Designing an antibody Fv against a bacterial HTH cro/C1-type domain-containing protein

The binder covered a short helix on the target and the loops at either end, a surface where an exposed tyrosine lay among acidic and basic side chains. All structures and changes in binding described here were computed, and none was measured at the bench.

Target sequence: MGKEIRLKFGRRIRRLREKKGWTQEELAYRAGLAVRQVQYLESKNPSPAKIDTIEMIAKAFGISCSRLLDL

Starting Fv: VH: EVQLLESGGGLVQPGGSLRLTCATSGFTSKSVILSWVRQAPGKGLEWVSSYLLSGSKTYYADSVKGRFTISRDNSKSTLSLHMNSLRAEDSALYFCAKFELGDQPFTFSMSWGQGTLVTVSS VL: DIQMTQSPSTLSASVGDRVTITCRASQSINIFLAWYQQKPGKAPKLLIYTASNLQSGVPSRFSGSGSGTEFTLTISSLQPDDFATYYCQHHDFGSYTFGQGTKVEIK

Predicted starting complex, target first:
Amino acid sequence: MGKEIRLKFGRRIRRLREKKGWTQEELAYRAGLAVRQVQYLESKNPSPAKIDTIEMIAKAFGISCSRLLDL
Amino acid sequence: EVQLLESGGGLVQPGGSLRLTCATSGFTSKSVILSWVRQAPGKGLEWVSSYLLSGSKTYYADSVKGRFTISRDNSKSTLSLHMNSLRAEDSALYFCAKFELGDQPFTFSMSWGQGTLVTVSS
Amino acid sequence: DIQMTQSPSTLSASVGDRVTITCRASQSINIFLAWYQQKPGKAPKLLIYTASNLQSGVPSRFSGSGSGTEFTLTISSLQPDDFATYYCQHHDFGSYTFGQGTKVEIK
Repeated sequence: MGKEIRLKFGRRIRRLREKKGWTQEELAYRAGLAVRQVQYLESKNPSPAKIDTIEMIAKAFGISCSRLLDL
Repeated sequence: EVQLLESGGGLVQPGGSLRLTCATSGFTSKSVILSWVRQAPGKGLEWVSSYLLSGSKTYYADSVKGRFTISRDNSKSTLSLHMNSLRAEDSALYFCAKFELGDQPFTFSMSWGQGTLVTVSS
Repeated sequence: DIQMTQSPSTLSASVGDRVTITCRASQSINIFLAWYQQKPGKAPKLLIYTASNLQSGVPSRFSGSGSGTEFTLTISSLQPDDFATYYCQHHDFGSYTFGQGTKVEIK
């Protein structure tokens, strides 16, 4: 699986989160994720995201899944 | 084991100041929100202020904004609420509370202290 | 601040009754609502978080539902230990407003 796309996704999550002034805890709470899941997604060795996880993050940011995945 | 212990309550005149502290012994996680919640005698719960540990972010209820300041001393594991320009409506039992995000999605834990009483009167 | 309004303010019920308490937010709070139980002289106890998630150790007779502006707490079969005051709370980063409370009393 593509590590490069996972790194791009993690950087996009971080950028969107920081633009809103949110900590990883705030994103995790609003998305209904464990804090560790957000940490892993944004890390240097990111885990793959499930499609459900992508949807939960998109809802937390108030954007569509397609908009979130515009890497 | 987490133990929350409030102190610093007392009798104070309107316009006066008071400093509440909460000892947060057993505190180990950074995924924590520390809060002050008050309850006037015979009344409901009212949120006052919160401190997000990992980002050092602070939040205030509109009723106390500009008058109260929440702060954290990590070296002493204490949460403080500095209250200025006190009014009669600030009289209440003040609880310290800890909200901790768990390791699983949508899992949280909550701990409360016993409260410290603040009375604002002439 | 977002205003949280509970109804009823007081509710009389018997052991075994189904009890429903409602909470309304002045604007949408998504699912970010918690329910607490408080007994006289005690600190509150978290029952439900994020509208419908039961806190560990809370009996399954408690349930929560709702999203947006309207939320309910239901006790399916009231037990003697359940006579208490219940609070809803908007629990989201930057907003932690409580409702005014609902006292559940013995009929």

Numbering runs sequentially along each chain, without an antibody numbering scheme. Binder residues are marked heavy or light, and unmarked residues, such as the central Y29, belong to the target. Each variant was built on the best design so far, and only improvements were kept.

1. Heavy L101R replaced a CDR-H3 leucine that lay against Y29 and V35. Against the target, this variant was predicted to perform worse than the starting design. It could not be placed reliably. A long, charged side chain probably suited that hydrophobic patch poorly.

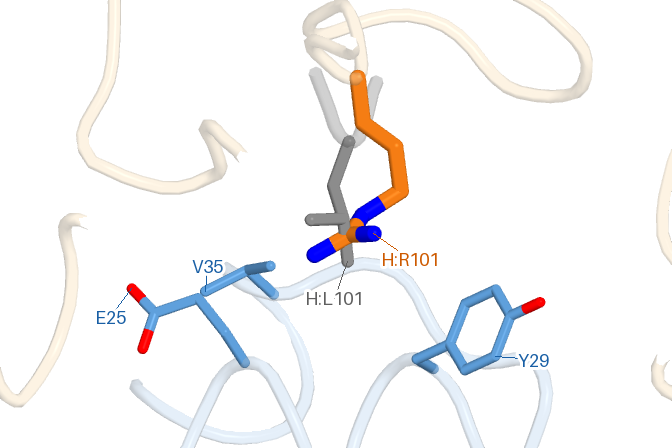
Heavy L101R, laid onto the earlier pose near E25, Y29 and V35, with the old side chain gray, the new one orange and target residues blue. These views use one predicted model apiece and draw its polar contacts as dashes; the description keeps to bonds found in a majority of the models.

2. Light D92V removed a CDR-L3 aspartate that formed a salt bridge with R30. Predicted binding trailed that of the starting design by a wide margin, and the pose became uncertain. Valine cannot pair with arginine's charge, so the bridge was probably an anchor.

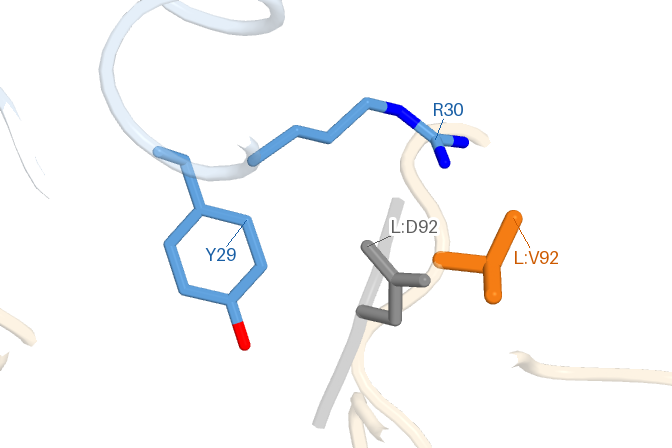
Light D92V beside Y29 and R30.

3. Heavy L52S shortened a CDR-H2 residue touching T23 and E26. Light F93V replaced a CDR-L3 ring that rested on E25, E26 and Y29 while its backbone hydrogen-bonded to R30. The computed verdict was unfavorable, and no dependable pose emerged. Both swaps removed nonpolar surface, so either could have loosened the fit.

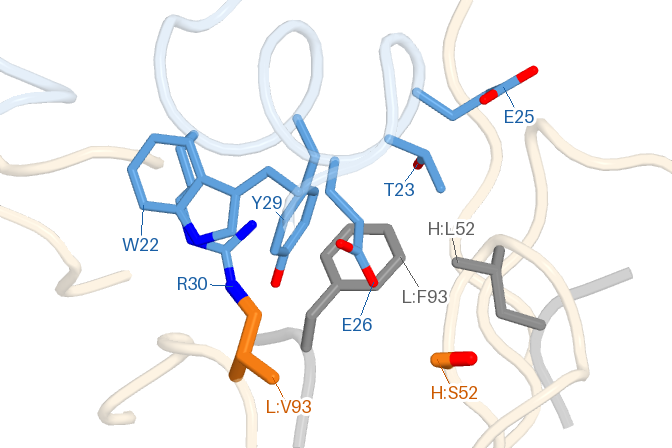
Light F93V and heavy L52S near T23, E25, E26, Y29 and R30.

4. Heavy K30N changed a CDR-H1 lysine that grazed E25, while light F93N replaced the ring on the helix. The variant was predicted to perform far worse than the starting design, with no trustworthy placement. Losing the aromatic surface seemed the likelier cause, although a charge near E25 went too.

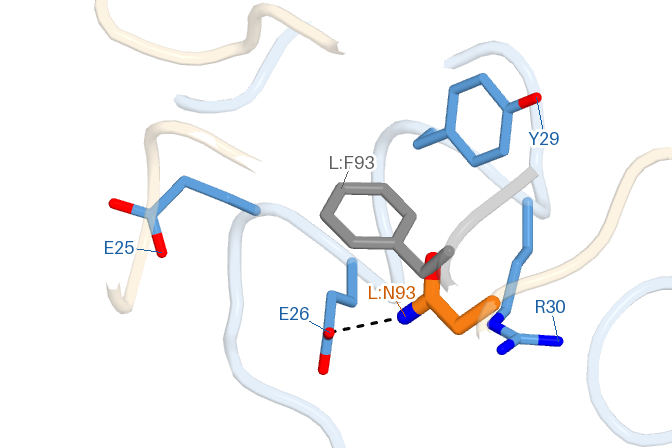
Light F93N among E25, E26, Y29 and R30.

5. Heavy F106M altered a CDR-H3 residue lying against G32, and light F93Y added a hydroxyl to the ring over E25, E26 and Y29. Modelled binding fell short of the starting design's. The pose was uncertain, leaving no contacts to explain why this conservative pair fared poorly.

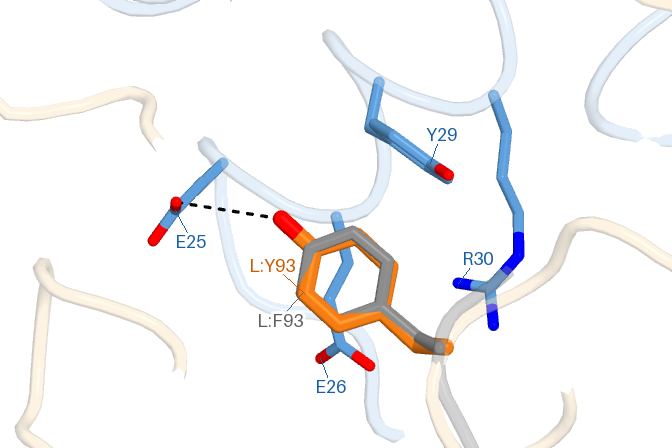
Light F93Y near E25, E26, Y29 and R30.

6. Heavy F106D, made alone, replaced the ring against G32 with a carboxylate. The predicted effect was strongly detrimental, and the binder found no convincing position. Shielding a charge from water is costly, and this part of the target probably offered no partner in return.

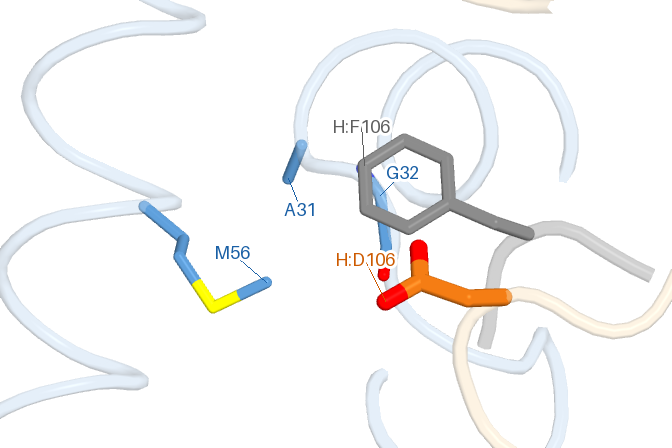
Heavy F106D near A31, G32 and M56.

7. Heavy S31T changed a CDR-H1 serine that brushed E25 and V35, and light F93W enlarged the ring on the helix. This variant was predicted to outperform the starting design, and both swaps were kept. Light W93 still covered E25, E26 and Y29 and now hydrogen-bonded to E26, though the backbone bond to R30 and heavy K57's salt bridge with E26 disappeared. Heavy T31 made no lasting contact, which suggested, without proving, that the broader indole was responsible.

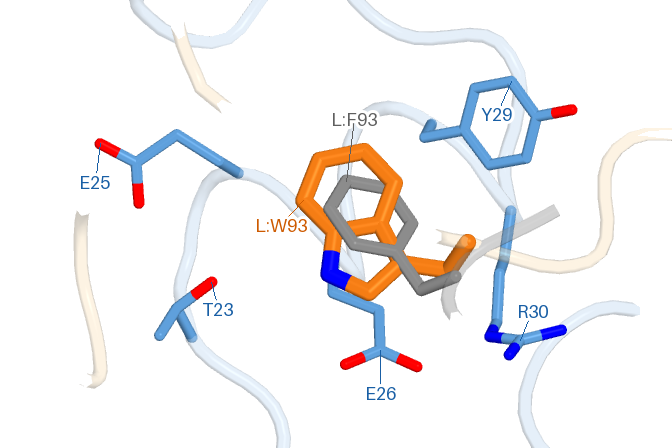
Light F93W with T23, E25, E26, Y29 and R30.

8. Heavy F108W enlarged a CDR-H3 ring against Y29, and light F32H replaced a CDR-L1 ring against Y29 and R30. Predicted binding surpassed that of the best design so far, and both were carried forward. The new rings kept those contacts, and light H32 added a hydrogen bond to the R30 backbone. Heavy F106 gained a backbone bond with G32, while heavy S54 lost its bond to E25. Either a larger ring or a more polar one could have helped.

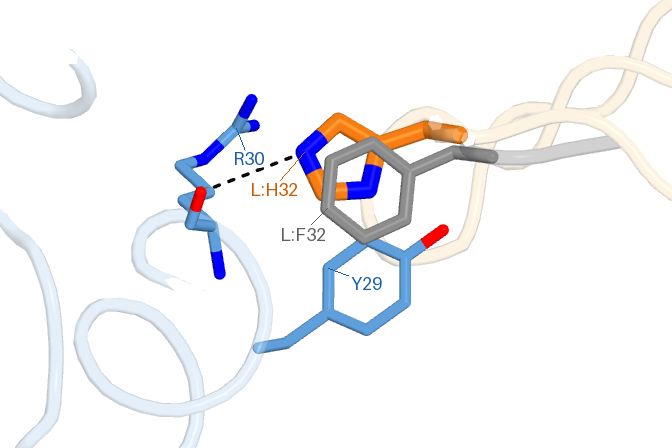
Light F32H beside Y29 and R30.

9. Heavy T31N replaced the threonine that had no lasting hold on the target. The computed verdict was beneficial, and the swap stayed. Heavy N31 only skimmed E25 and V35, but heavy S54 now hydrogen-bonded to T23 and E25, while light W93 lost its bond to E26. The benefit was probably indirect, through better seating of neighboring CDR-H2.

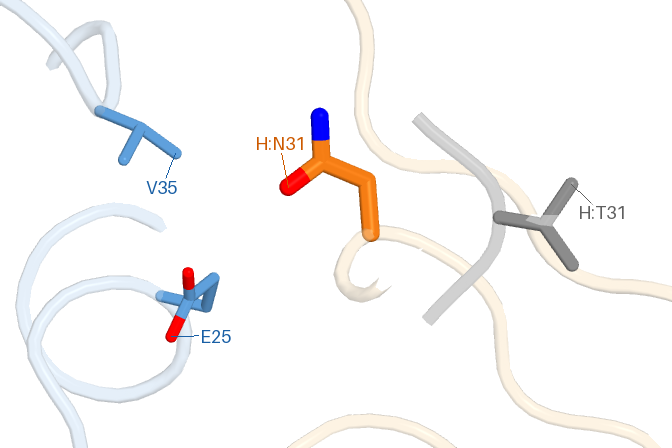
Heavy T31N near E25 and V35.

10. Heavy S54M replaced the serine bonded to T23 and E25. Heavy F106L replaced a ring that touched G32 and M56, at the position whose backbone bonded to G32. The variant was predicted to perform far worse than the best design so far and had no reliable pose. Methionine could not reproduce the hydroxyl's bonds, a plausible cause that the pairing left unconfirmed.

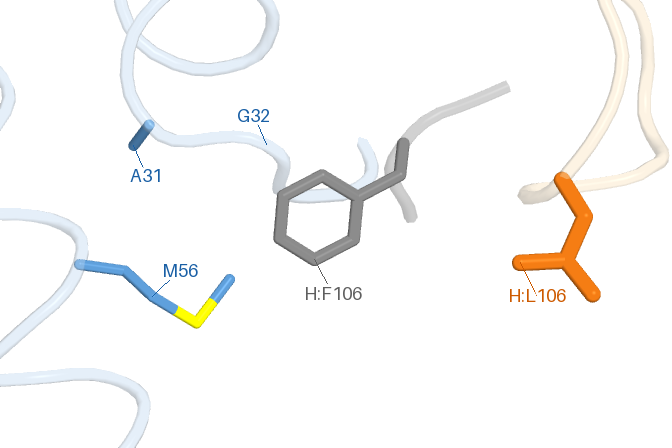
Heavy F106L, laid onto the earlier pose near A31, G32 and M56.

11. Heavy K30S removed the lysine grazing E25, and heavy S54Y replaced the serine bonded to T23 and E25. Modelled binding lagged far behind that of the best design so far, and the placement was doubtful. Tyrosine carries its hydroxyl much farther out and may have crowded the site, though the lost lysine could also have mattered.

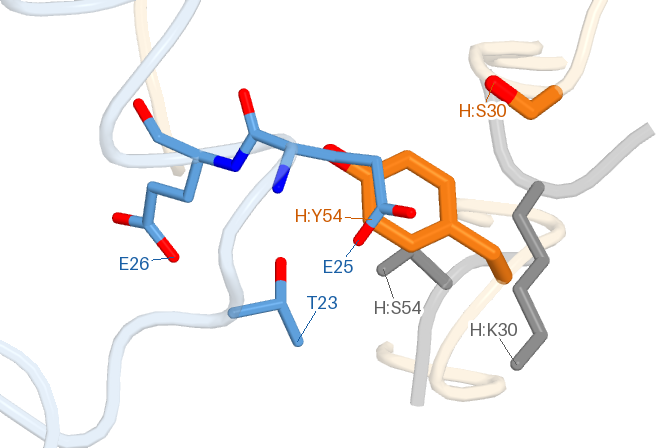
Heavy S54Y and heavy K30S, laid onto the earlier pose near T23, E25 and E26.

12. Light H32L replaced the imidazole that touched Y29 and bonded to the R30 backbone, while light W93Y shrank the ring over E25, E26 and Y29. The predicted effect was very harmful, with no clear binding arrangement. Losing a polar ring, losing indole surface, or both could have accounted for it.

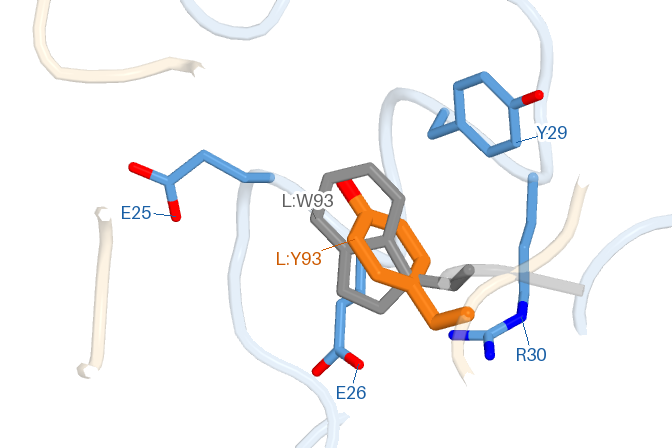
Light W93Y near E25, E26, Y29 and R30.

13. Heavy F106R put a positive charge where the ring met G32 and M56, and light D92Y replaced the aspartate paired with R30. The variant was expected to perform far worse than the best design so far, and its pose was unresolved. As in variant 2, the salt bridge could no longer form, although the new arginine may have shared the blame.

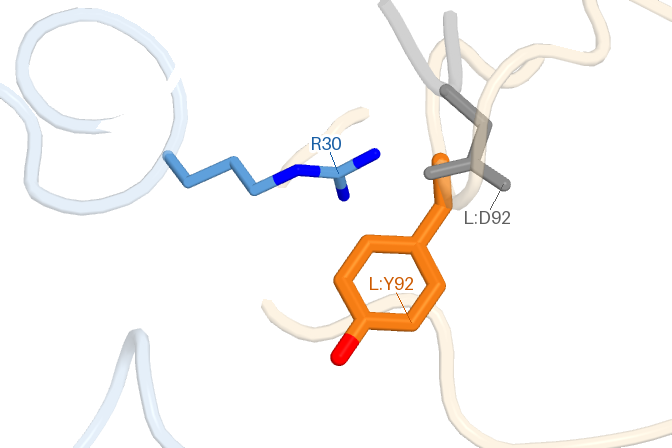
Light D92Y, laid onto the earlier pose beside R30.

14. Light W93F alone restored the original ring over E25, E26 and Y29. Predicted binding dropped far below that of the best design so far, and no credible pose remained. This isolated the tryptophan's value in the current background, probably because its larger face covered more of the helix.

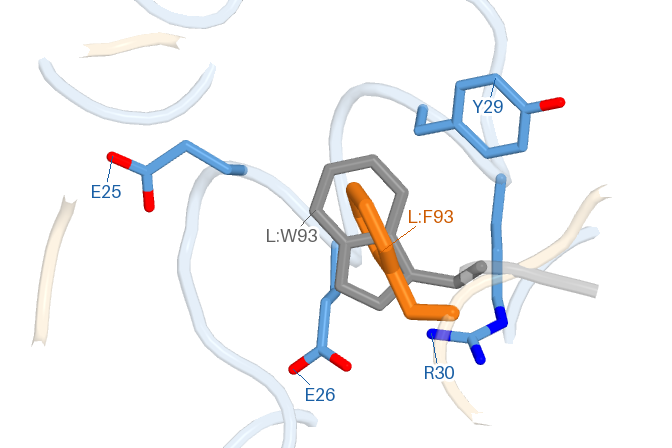
Light W93F among E25, E26, Y29 and R30.

15. Heavy F106G deleted the side chain touching G32 and M56. The computed verdict was favorable, and the swap was retained. The backbone bond with G32 survived, heavy P105 settled against L33 and A34, and heavy W108 gained contact with Y29. Glycine probably let CDR-H3 nestle closer, without introducing a charge as aspartate had.

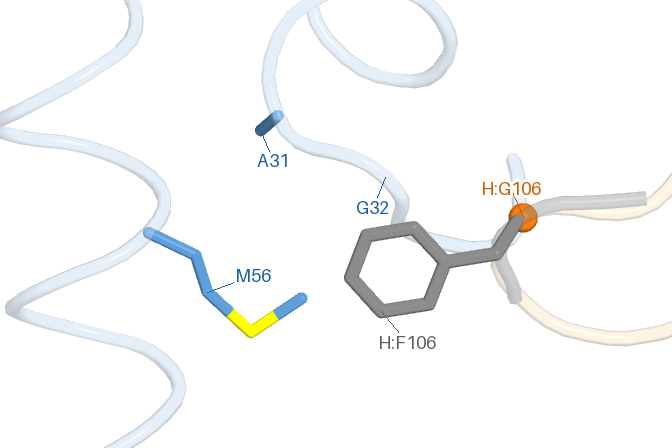
Heavy F106G near A31, G32 and M56.

16. Heavy L101I changed the leucine now lying against E25 and Y29, and heavy D103I replaced a CDR-H3 aspartate at the fringe of A34 and R36. The variant was predicted to perform worse than the best design so far. Heavy I101 touched E25 and V35 but left Y29, while heavy I103 stayed peripheral. The altered branching may have weakened the grip on Y29, or the lost charge near R36 may have counted.

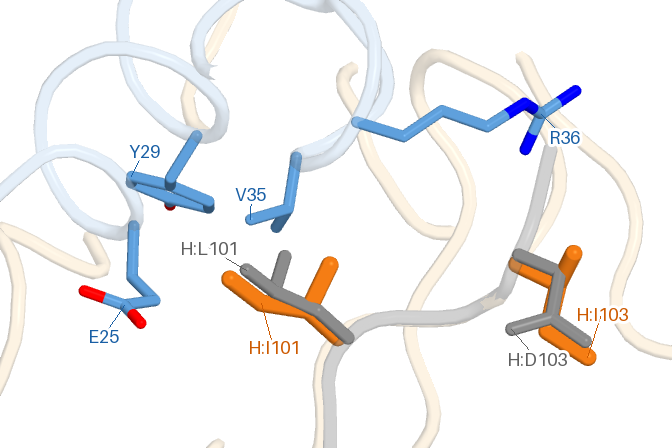
Heavy L101I and heavy D103I near E25, Y29, V35 and R36.

17. Heavy D103N neutralized the aspartate near A34 and R36, and light H32Q replaced the ring against Y29 and R30. Modelled binding trailed that of the best design so far. The binder shifted, and light Q32 hydrogen-bonded to R30 but no longer touched Y29, while heavy N103 remained marginal. Heavy I33, heavy L101 and heavy W108 gained contacts, but heavy S54 lost its bonds to T23 and E25, and heavy K30 left E25. Losing the ring may have caused the shift, though neither swap was tested alone.

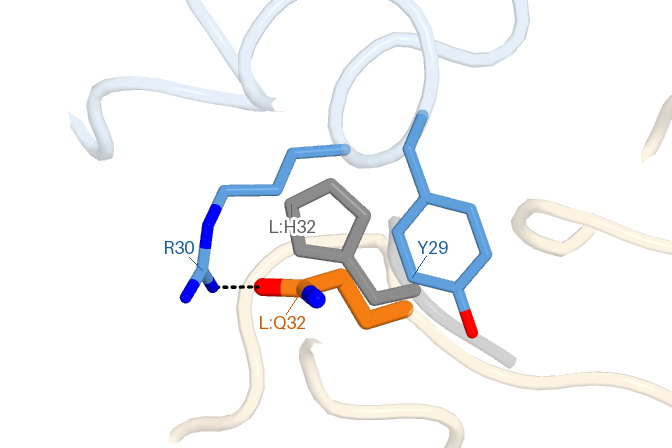
Light H32Q beside Y29 and R30, with the old binder laid onto the new pose.

The best design overall was variant 15, carrying heavy S31N, heavy F106G, heavy F108W, light F32H and light F93W. Its interface was modelled with confidence, and its predicted binding far exceeded that of the starting design.

Final Fv: VH: EVQLLESGGGLVQPGGSLRLTCATSGFTSKNVILSWVRQAPGKGLEWVSSYLLSGSKTYYADSVKGRFTISRDNSKSTLSLHMNSLRAEDSALYFCAKFELGDQPGTWSMSWGQGTLVTVSS VL: DIQMTQSPSTLSASVGDRVTITCRASQSINIHLAWYQQKPGKAPKLLIYTASNLQSGVPSRFSGSGSGTEFTLTISSLQPDDFATYYCQHHDWGSYTFGQGTKVEIK

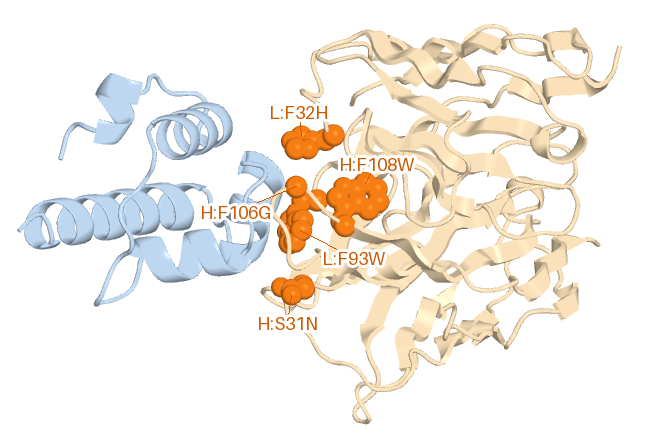
The final complex, with the target pale blue, the binder pale orange and side chains that differ from the start as orange spheres.

The predictions favored enclosing Y29 with rings and nonpolar side chains: heavy F99, heavy L101, heavy W108, light H32, light H91 and light W93. The best-supported choices were tryptophan at light 93 to span the helix, aspartate at light 92 to pair with R30, and glycine at heavy 106 to approach the G32 backbone. A small hydroxyl at heavy 54 appeared to suit T23 and E25, aided by asparagine at heavy 31. The predictions argued against arginine at heavy 101, aspartate at heavy 106, a smaller ring at light 93 and any loss of the R30 salt bridge. On the weaker evidence of paired swaps, they also discouraged bulk at heavy 54 and removal of the ring at light 32.